Designing a minibinder against a probable ferric-uptake regulator

The target is a probable ferric-uptake regulator from Acholeplasmataceae, possibly just one domain of it. Its binding site spans strands, a helix and neighboring loops.

Target sequence: MKTDKFIKDNNRFTKARKALLEVLKNRHLTFKELHQELSKKGFTNISTLYNNLDFFLKNNLIIEINLDGIKYYDLGKDNPYHDHDSHLHMAIKDPESGETIIKEIDYPEIYDAIKSHPVFKHYHIDYIRILVSAVKDKKNP

The starting binder has 70 residues and meets the site with two helices: SEEKRAELQKASDQLSEVAQKIANDVVKEDEIPPKDTKEREANEKEIRELIKEFIKLIRKIFDILMELNQ

Predicted starting complex, target first:
């Protein structure tokens, strides 16, 4: 894979670039959340964050997810730091705070069940992503 | 056909209801103390059952869409 070879050839990523990939391991973060987590590690420069995100987006090492007009960042499927094959993404809005959290559920049988449906028998499916948008319900079930 | 479109709408509504229940249980999972293993296991079991229903509804929607495209 081009990205695997690229990462091997550039194993000297800057400390800032390595930290960016590390804070995204197993989670999605907004730009603000990325900056907050990186600042905890001593990487406070916003221009550097923009440049590093642009670099990773252009090289398909990070992807951008747009949910309700809010951009979240996640490791790309070709990134060696990414250890998920498939998962259900849930964006859950808290109506009291107005904040949205993203959760991942690792249920690969969902994708196998969808891919096996006869509607797709003449198609090759590269991947499936399922995004659920929900609102936190404090009084239910 | 109007009947098939109504079936599609009903299945879509059911899918949304199941998805909301899954979201509620995912949030609830974060609120259960780690030591309360029985409650965590019951919540995880409920999520698994809801995932099965989610799958059934998605496949039903695709069945309906196939019939509408005949």
């Amino acid at each position: 894979m081009k990205t695997d070879k690229f990462i091997k050839d550039n194993n000297r990523f800057t400390k800032a670039r390595k930290a960016l990939l590390e804070v995204l391991k197993n989670r999605h973060l907004t730009f603000k959340e990325l900056h907050q987590e990186l600042s905890k590690k001593g990487f406070t420069n916003i221009s550097t964050l923009y440049n590093n995100l642009d670099f990773f987006l252009k090289n398909n090492l990070i992807i951008e997810i747009n949910l309700d007009g809010i951009k979240y960042y996640d490791l790309g499927k070709d990134n060696p730091y990414h250890d998920h094959d498939s998962h259900l993404h849930m964006a859950i809005k808290d109506p009291e705070s107005g904040e949205t959290i993203i959760k991942e559920i690792d249920y690969p049988e969902i994708y196998d069940a969808i891919k096996s449906h006869p509607v797709f028998k003449h198609y090759h499916i590269d991947y499936i992503r399922i995004l659920v948008s929900a609102v936190k319900d404090k009084k239910n079930p | 056909s109007e009947e098939k479109r109504a079936e599609l709408q009903k299945a879509s509504d059911q899918l949304s209801e199941v998805a909301q229940k899954i979201a509620n249980d995912v949030v609830k999972e974060d609120e259960i103390p780690p030591k309360d293993t029985k409650e965590r296991e019951a919540n995880e079991k409920e999520i698994r059952e809801l995932i099965k229903e989610f799958i059934k509804l998605i496949r039903k929607i695709f069945d309906i869409l196939m019939e509408l495209n005949q």

Every structure here, and every gain, loss or lack of change, is a computational estimate rather than a measurement. Substitutions are always in the binder, and residues numbered above 70 belong to the target.

Ile58, on the binder's second helix, rests against target Ile114. Is predicted binding preserved, improved or reduced following I58K? Greatly reduced. The mutant has no reliable bound pose, probably because lysine brings a charge into a nonpolar contact.

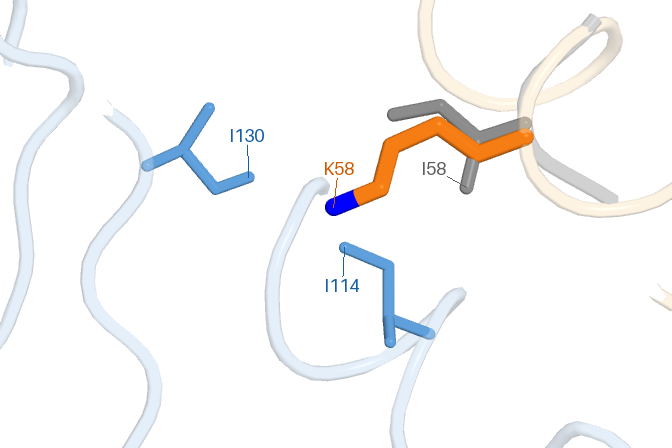
I58K laid onto the earlier design's pose near Ile114 and Ile130, with the old side chain gray, the new one orange and target residues blue. Only one of the repeated predictions is pictured each time, with dashes for its possible hydrogen bonds; the text follows the consensus of the predictions, so the two can differ.

Val26, on the first helix, touches target Lys103 and Ile105, while Ile58 meets Ile114. Would V26W with I58Y be expected to raise or lower binding? Lower it sharply, most likely. No convincing complex emerges. The large rings may crowd the interface, though neither can be blamed alone.

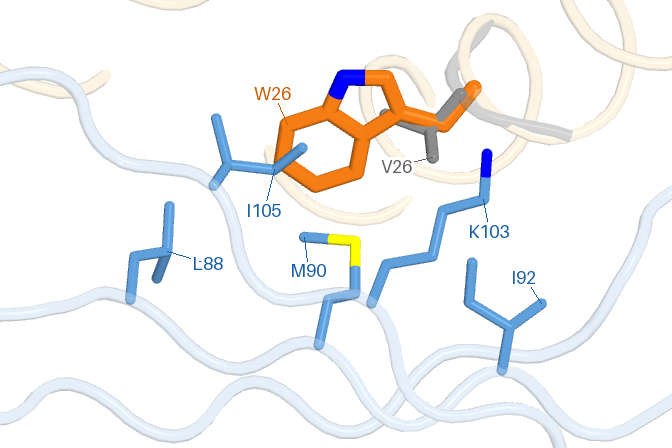
V26W with target Leu88, Met90, Ile92, Lys103 and Ile105.

Ala23, on the first helix, sits against target Met90 and Ile92. Which better describes the A23E mutant, a stronger or a weaker predicted binder? A far weaker one. Its placement becomes uncertain, plausibly because glutamate is too long and too polar for this hydrophobic spot.

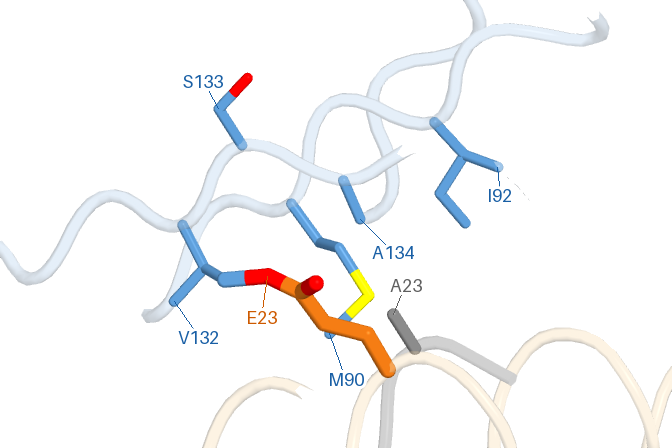
A23E with target Met90, Ile92, Val132, Ser133 and Ala134.

A23W replaces the same alanine, beside Met90 and Ile92, with a large aromatic residue. Is the prediction a gain, a loss or no change? A large loss. Again there is no dependable pose. Since charged and hydrophobic replacements both fare badly, space is probably the limit.

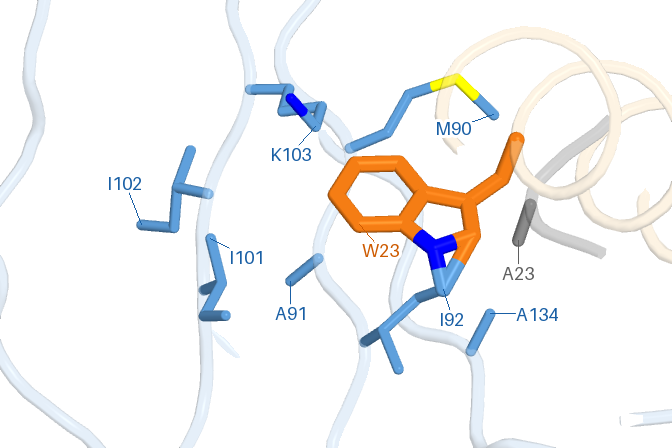
A23W with target Met90, Ile92, Ile101, Lys103 and Ala134.

Glu31, on the first helix, forms a salt bridge with target Lys136, while Ile47, on the second, has no lasting contact. Do E31I and I47M make a weaker predicted binder? No, binding is about unchanged. Ile31 only grazes Lys136, but Met47 reaches Tyr107 and binder Arg48 pairs with Glu109. Phe54 trades Ile130 for Ile110, and Val26 loses Ile105. These gains and losses may cancel.

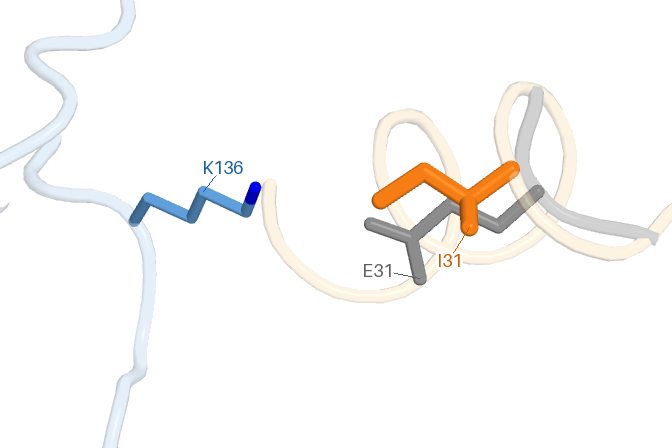
E31I with target Lys136.

E31L replaces that same partner of Lys136, and F62L replaces a second-helix ring lying against target Ile114, His117, Val119 and Phe120. What does the pair do to the modelled strength of the complex? Nothing notable. Leu31 just brushes Pro141, and Leu62 keeps His117 and Phe120. Neither the salt bridge nor the ring appears essential.

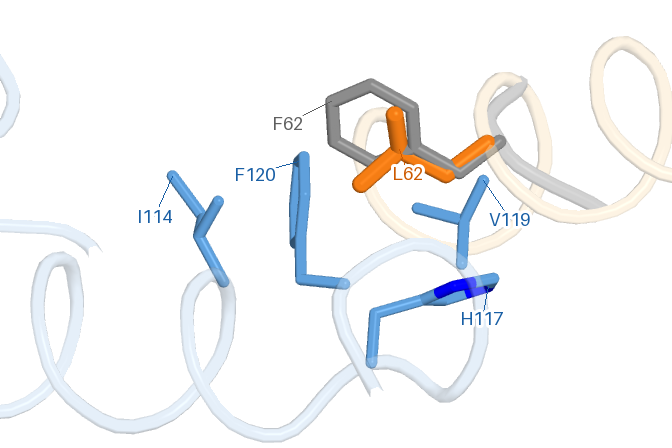
F62L with target Ile114, His117, Val119 and Phe120.

Asp30, on the first helix, makes a salt bridge to target Lys103. Is computed binding preserved, improved or reduced following D30E? Preserved. Glutamate keeps the bridge and also leans on the lysine, so either acid seems to serve. The starting binder remains the best design so far.

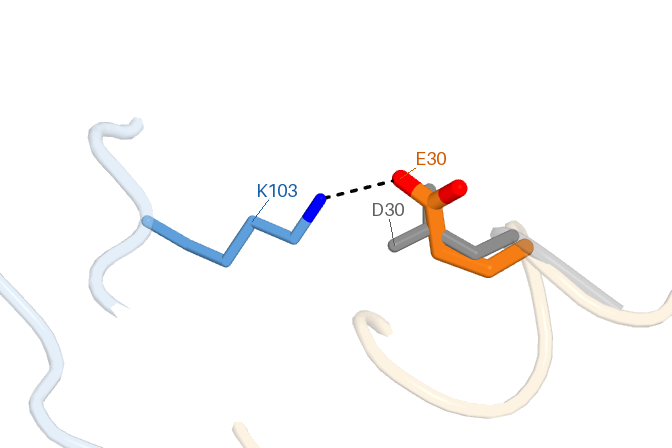
D30E with target Lys103.

Arg59, on the second helix, hydrogen-bonds to target Ser116 and the backbone of Ala113, and meets His117 through packing and a backbone hydrogen bond. Would R59E be expected to raise or lower binding? Raise it, most likely. Glu59 keeps only the backbone bond with His117, while Ile47 gains Tyr107 and Phe54 gains Ile110. Removing arginine may let the helix settle better against these nonpolar surfaces. R59E is carried forward.

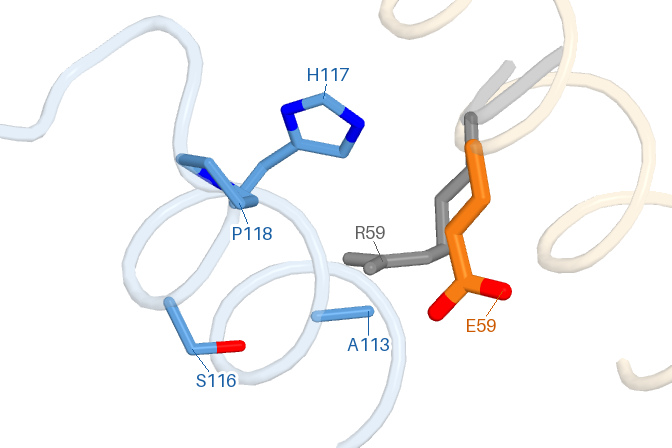
R59E with target Ala113, Ser116, His117 and Pro118.

F62W enlarges the ring that touches target Ile114, His117, Val119 and Phe120. Is this mutant predicted to bind more strongly or more weakly than the best design so far? Much more weakly. Trp62 loses Ile114, Glu59 its bond with His117, and binder Met66 its contact with Pro118. The extra bulk may push the helix away from the target's loop.

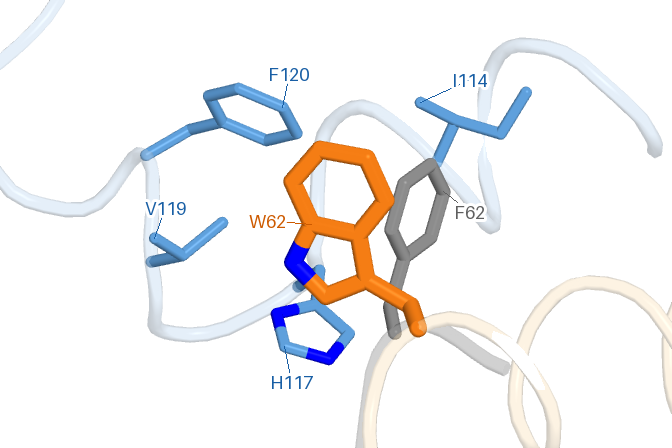
F62W with target Ile114, His117, Val119 and Phe120.

Thr37, on the second helix, makes no persistent contact, and Glu59 has its backbone bond with target His117. Is a gain, a loss or no change expected from T37K with E59R? A loss. Lys37 finds no partner. Arg59 recovers its old bonds, but Ile47, Phe54 and Ile55 lose Tyr107, Ile110 and Glu109, respectively. This mirrors R59E and suggests that arginine costs packing elsewhere, although T37K may contribute.

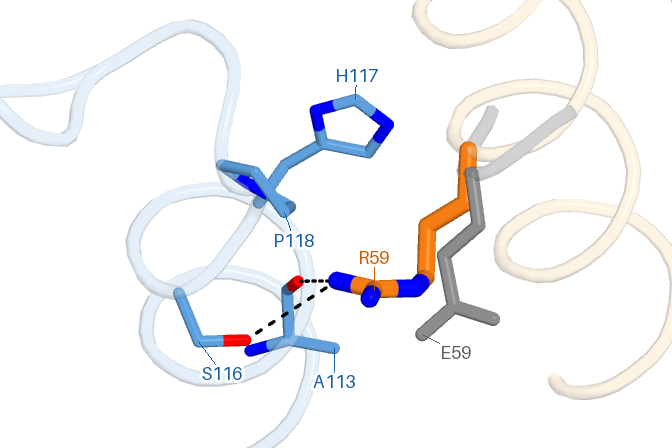
E59R with target Ala113, Ser116, His117 and Pro118.

Glu59 bonds with target His117, and Phe62 covers the patch from Ile114 to Phe120. Do E59K and F62L together weaken predicted binding? No, it stays about level, and neither is kept. Lys59 touches Ala113, while Leu62 holds Ile114, His117 and Phe120. Positive charge alone may therefore not explain arginine's cost, unless leucine is masking a penalty.

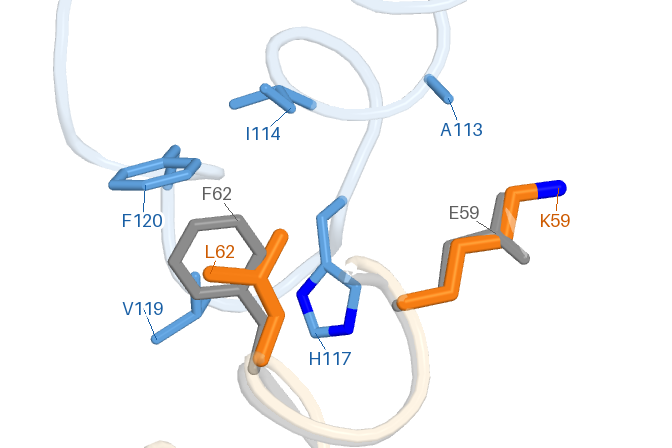
F62L and E59K with target Ala113, Ile114, His117, Val119 and Phe120.

Phe54, on the second helix, contacts target Leu88 and Ile110, and Phe62 occupies the patch around His117. What do F54N and F62W do to the computed strength of the complex? They weaken it greatly. The binder can no longer be placed reliably. F62W is already damaging alone, so the cost of a polar residue at 54 cannot be separated out.

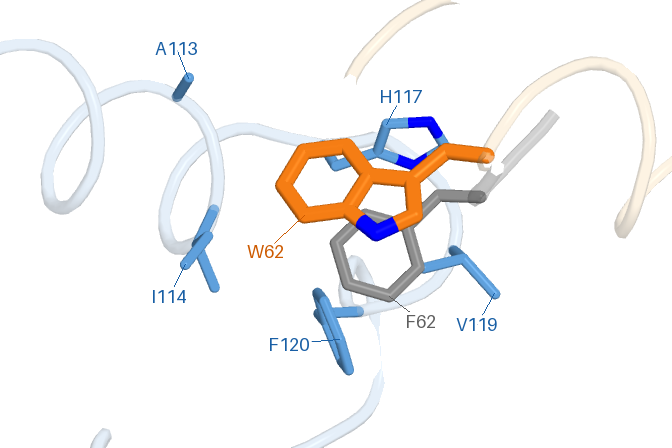
F62W with target Ala113, Ile114, His117, Val119 and Phe120.

Val26 now lies against target Met90, Lys103 and Ile105, and Ile58 against Ile114. Is predicted binding preserved, improved or reduced following V26W with I58L? Reduced. Trp26 loses Met90, Leu58 retains Ile114, and binder Asn24 gains a hydrogen bond to the backbone of Asp137. Either substitution could spoil the fit. The loss is milder than with V26W and I58Y, hinting that leucine fits better than tyrosine, though residue 59 also differs.

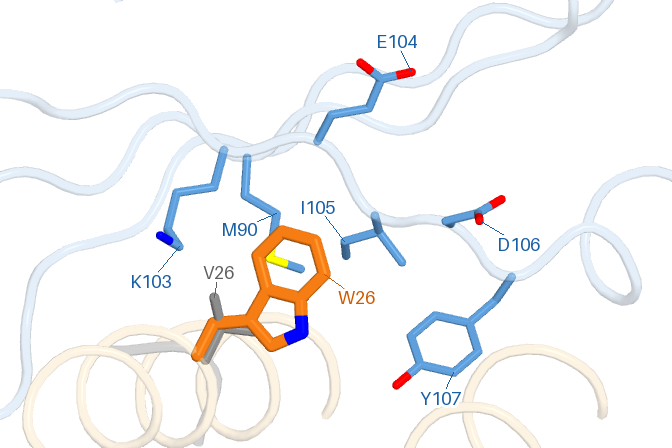
V26W with target Met90, Lys103, Ile105 and Tyr107.

Lys10, on the first helix, has no regular partner on the target. Would K10D be expected to raise or lower binding? Neither, most likely. Asp10 also stays clear, so the charge reversal is probably too distant to matter. It is not retained.

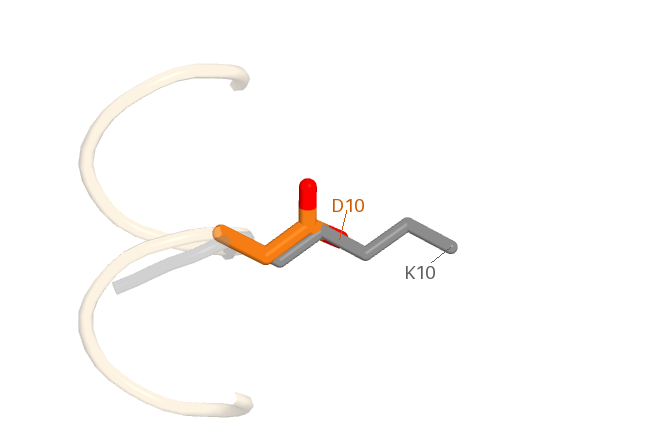
K10D, with no target residue near enough to draw.

Ile22, on the first helix, touches target Met90. Does the I22W mutant come out as a stronger or a weaker predicted binder? A stronger one. Trp22 spreads across Leu88, Met90, Ile105, Tyr107 and Ile110, although binder Ala19 loses Val132. The ring appears to fill hydrophobic space between the target's strands and helix. I22W joins R59E in the best design so far.

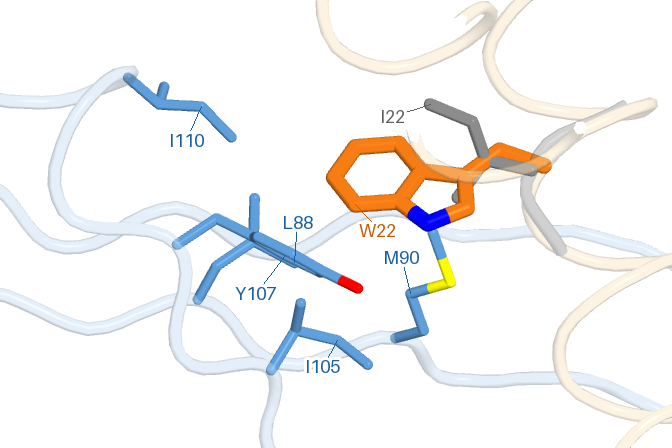
I22W with target Leu88, Met90, Ile105, Tyr107 and Ile110.

Ile51, on the second helix, rests on target Tyr107 and Ile110. Is a gain, a loss or no change computed for I51Y? A loss. Tyr51 keeps Tyr107 and hydrogen-bonds to Glu109, but both it and Trp22 lose Ile110. The new polar bond seems a poor exchange for that hydrophobic packing.

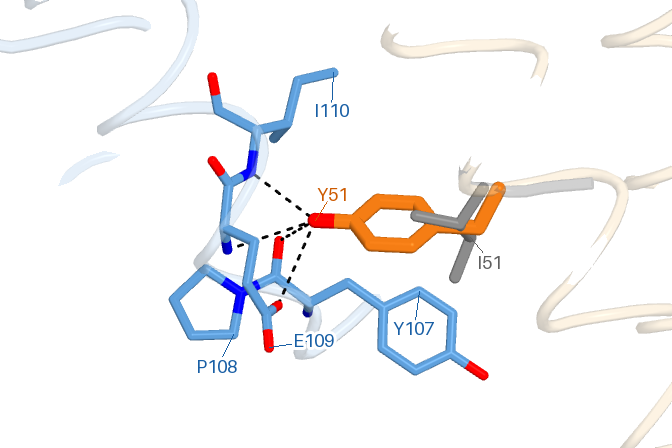
I51Y with target Tyr107, Pro108, Glu109 and Ile110.

I58W replaces the isoleucine that meets target Ile114. Does it make a weaker predicted binder? Yes, far weaker. Trp58 still touches Ile114 and Ile55 gains Ala113, but Phe54 loses Ile110, Phe62 loses Ile114, and Glu59 loses its bond with His117. The ring probably acts as a wedge, lifting its neighbors off the target.

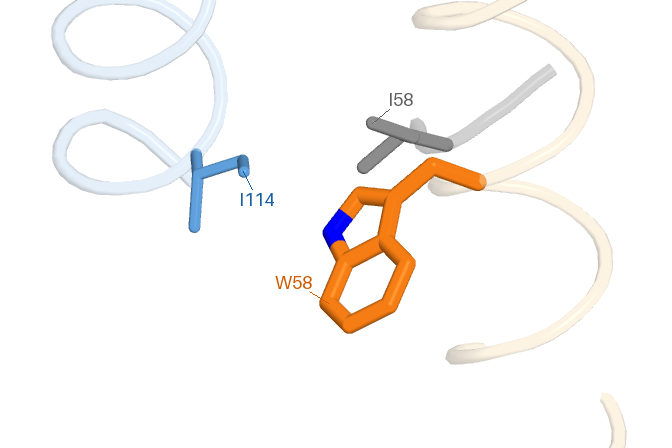
I58W with target Ile114.

Gln20, on the first helix, hydrogen-bonds to the backbone of target Val135, and Phe62 touches Ile114, His117, Val119 and Phe120. What do Q20N and F62L do to the predicted strength of the complex? They strengthen it, and both are kept. Asn20 only skims Ala134, Val135 and Asp137, but Asn24 now bonds to the Val135 backbone and lies against Lys136. Leu62 gives up Val119, and His117 gains contact with Met66 while losing its bond with Glu59. F62L appears earlier in neutral pairs, which hints at a role for Q20N, but neither is tested alone.

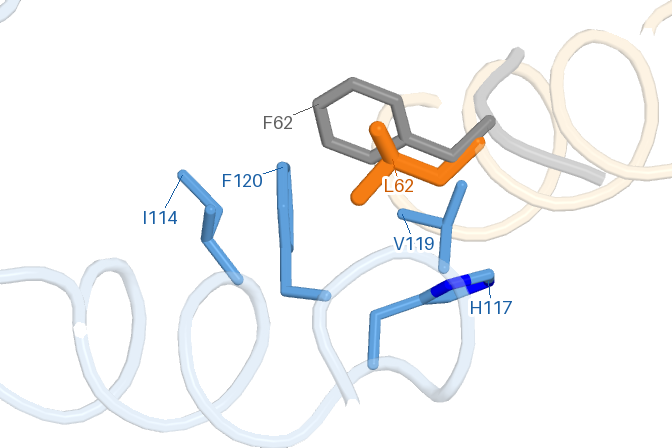
F62L with target Ile114, His117, Val119 and Phe120.

The best design overall carries Q20N, I22W, R59E and F62L. Its interface is modelled with confidence, and it is predicted to bind far better than the starting binder.

Final sequence: SEEKRAELQKASDQLSEVANKWANDVVKEDEIPPKDTKEREANEKEIRELIKEFIKLIEKILDILMELNQ

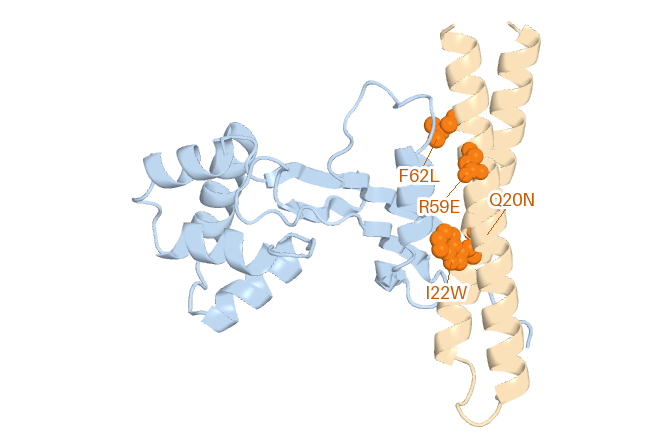
The whole final complex, with the target pale blue, the binder pale orange and the side chains that differ from the start as orange spheres.

Against this target, the predictions favor a hydrophobic face with each side chain sized to its place. On the binder's first helix, that means tryptophan at 22 to reach from Met90 to Ile110, a small alanine at 23 against Met90 and Ile92, and probably a compact valine at 26. On the second, it means isoleucines at 51 and 58 against Ile110 and Ile114, and leucine or phenylalanine at 62 beside His117 and Phe120. Phe54 belongs to this face too, though its contribution is not isolated.

The polar rim looks more forgiving. Either acid at 30 pairs with target Lys103, the salt bridge at 31 seems dispensable, and glutamate is favored over arginine at 59. The predictions argue against charge or bulk at 23, lysine or large rings at 58, tryptophan at 62, and hydrogen bonds gained at the expense of packing around target Ile110.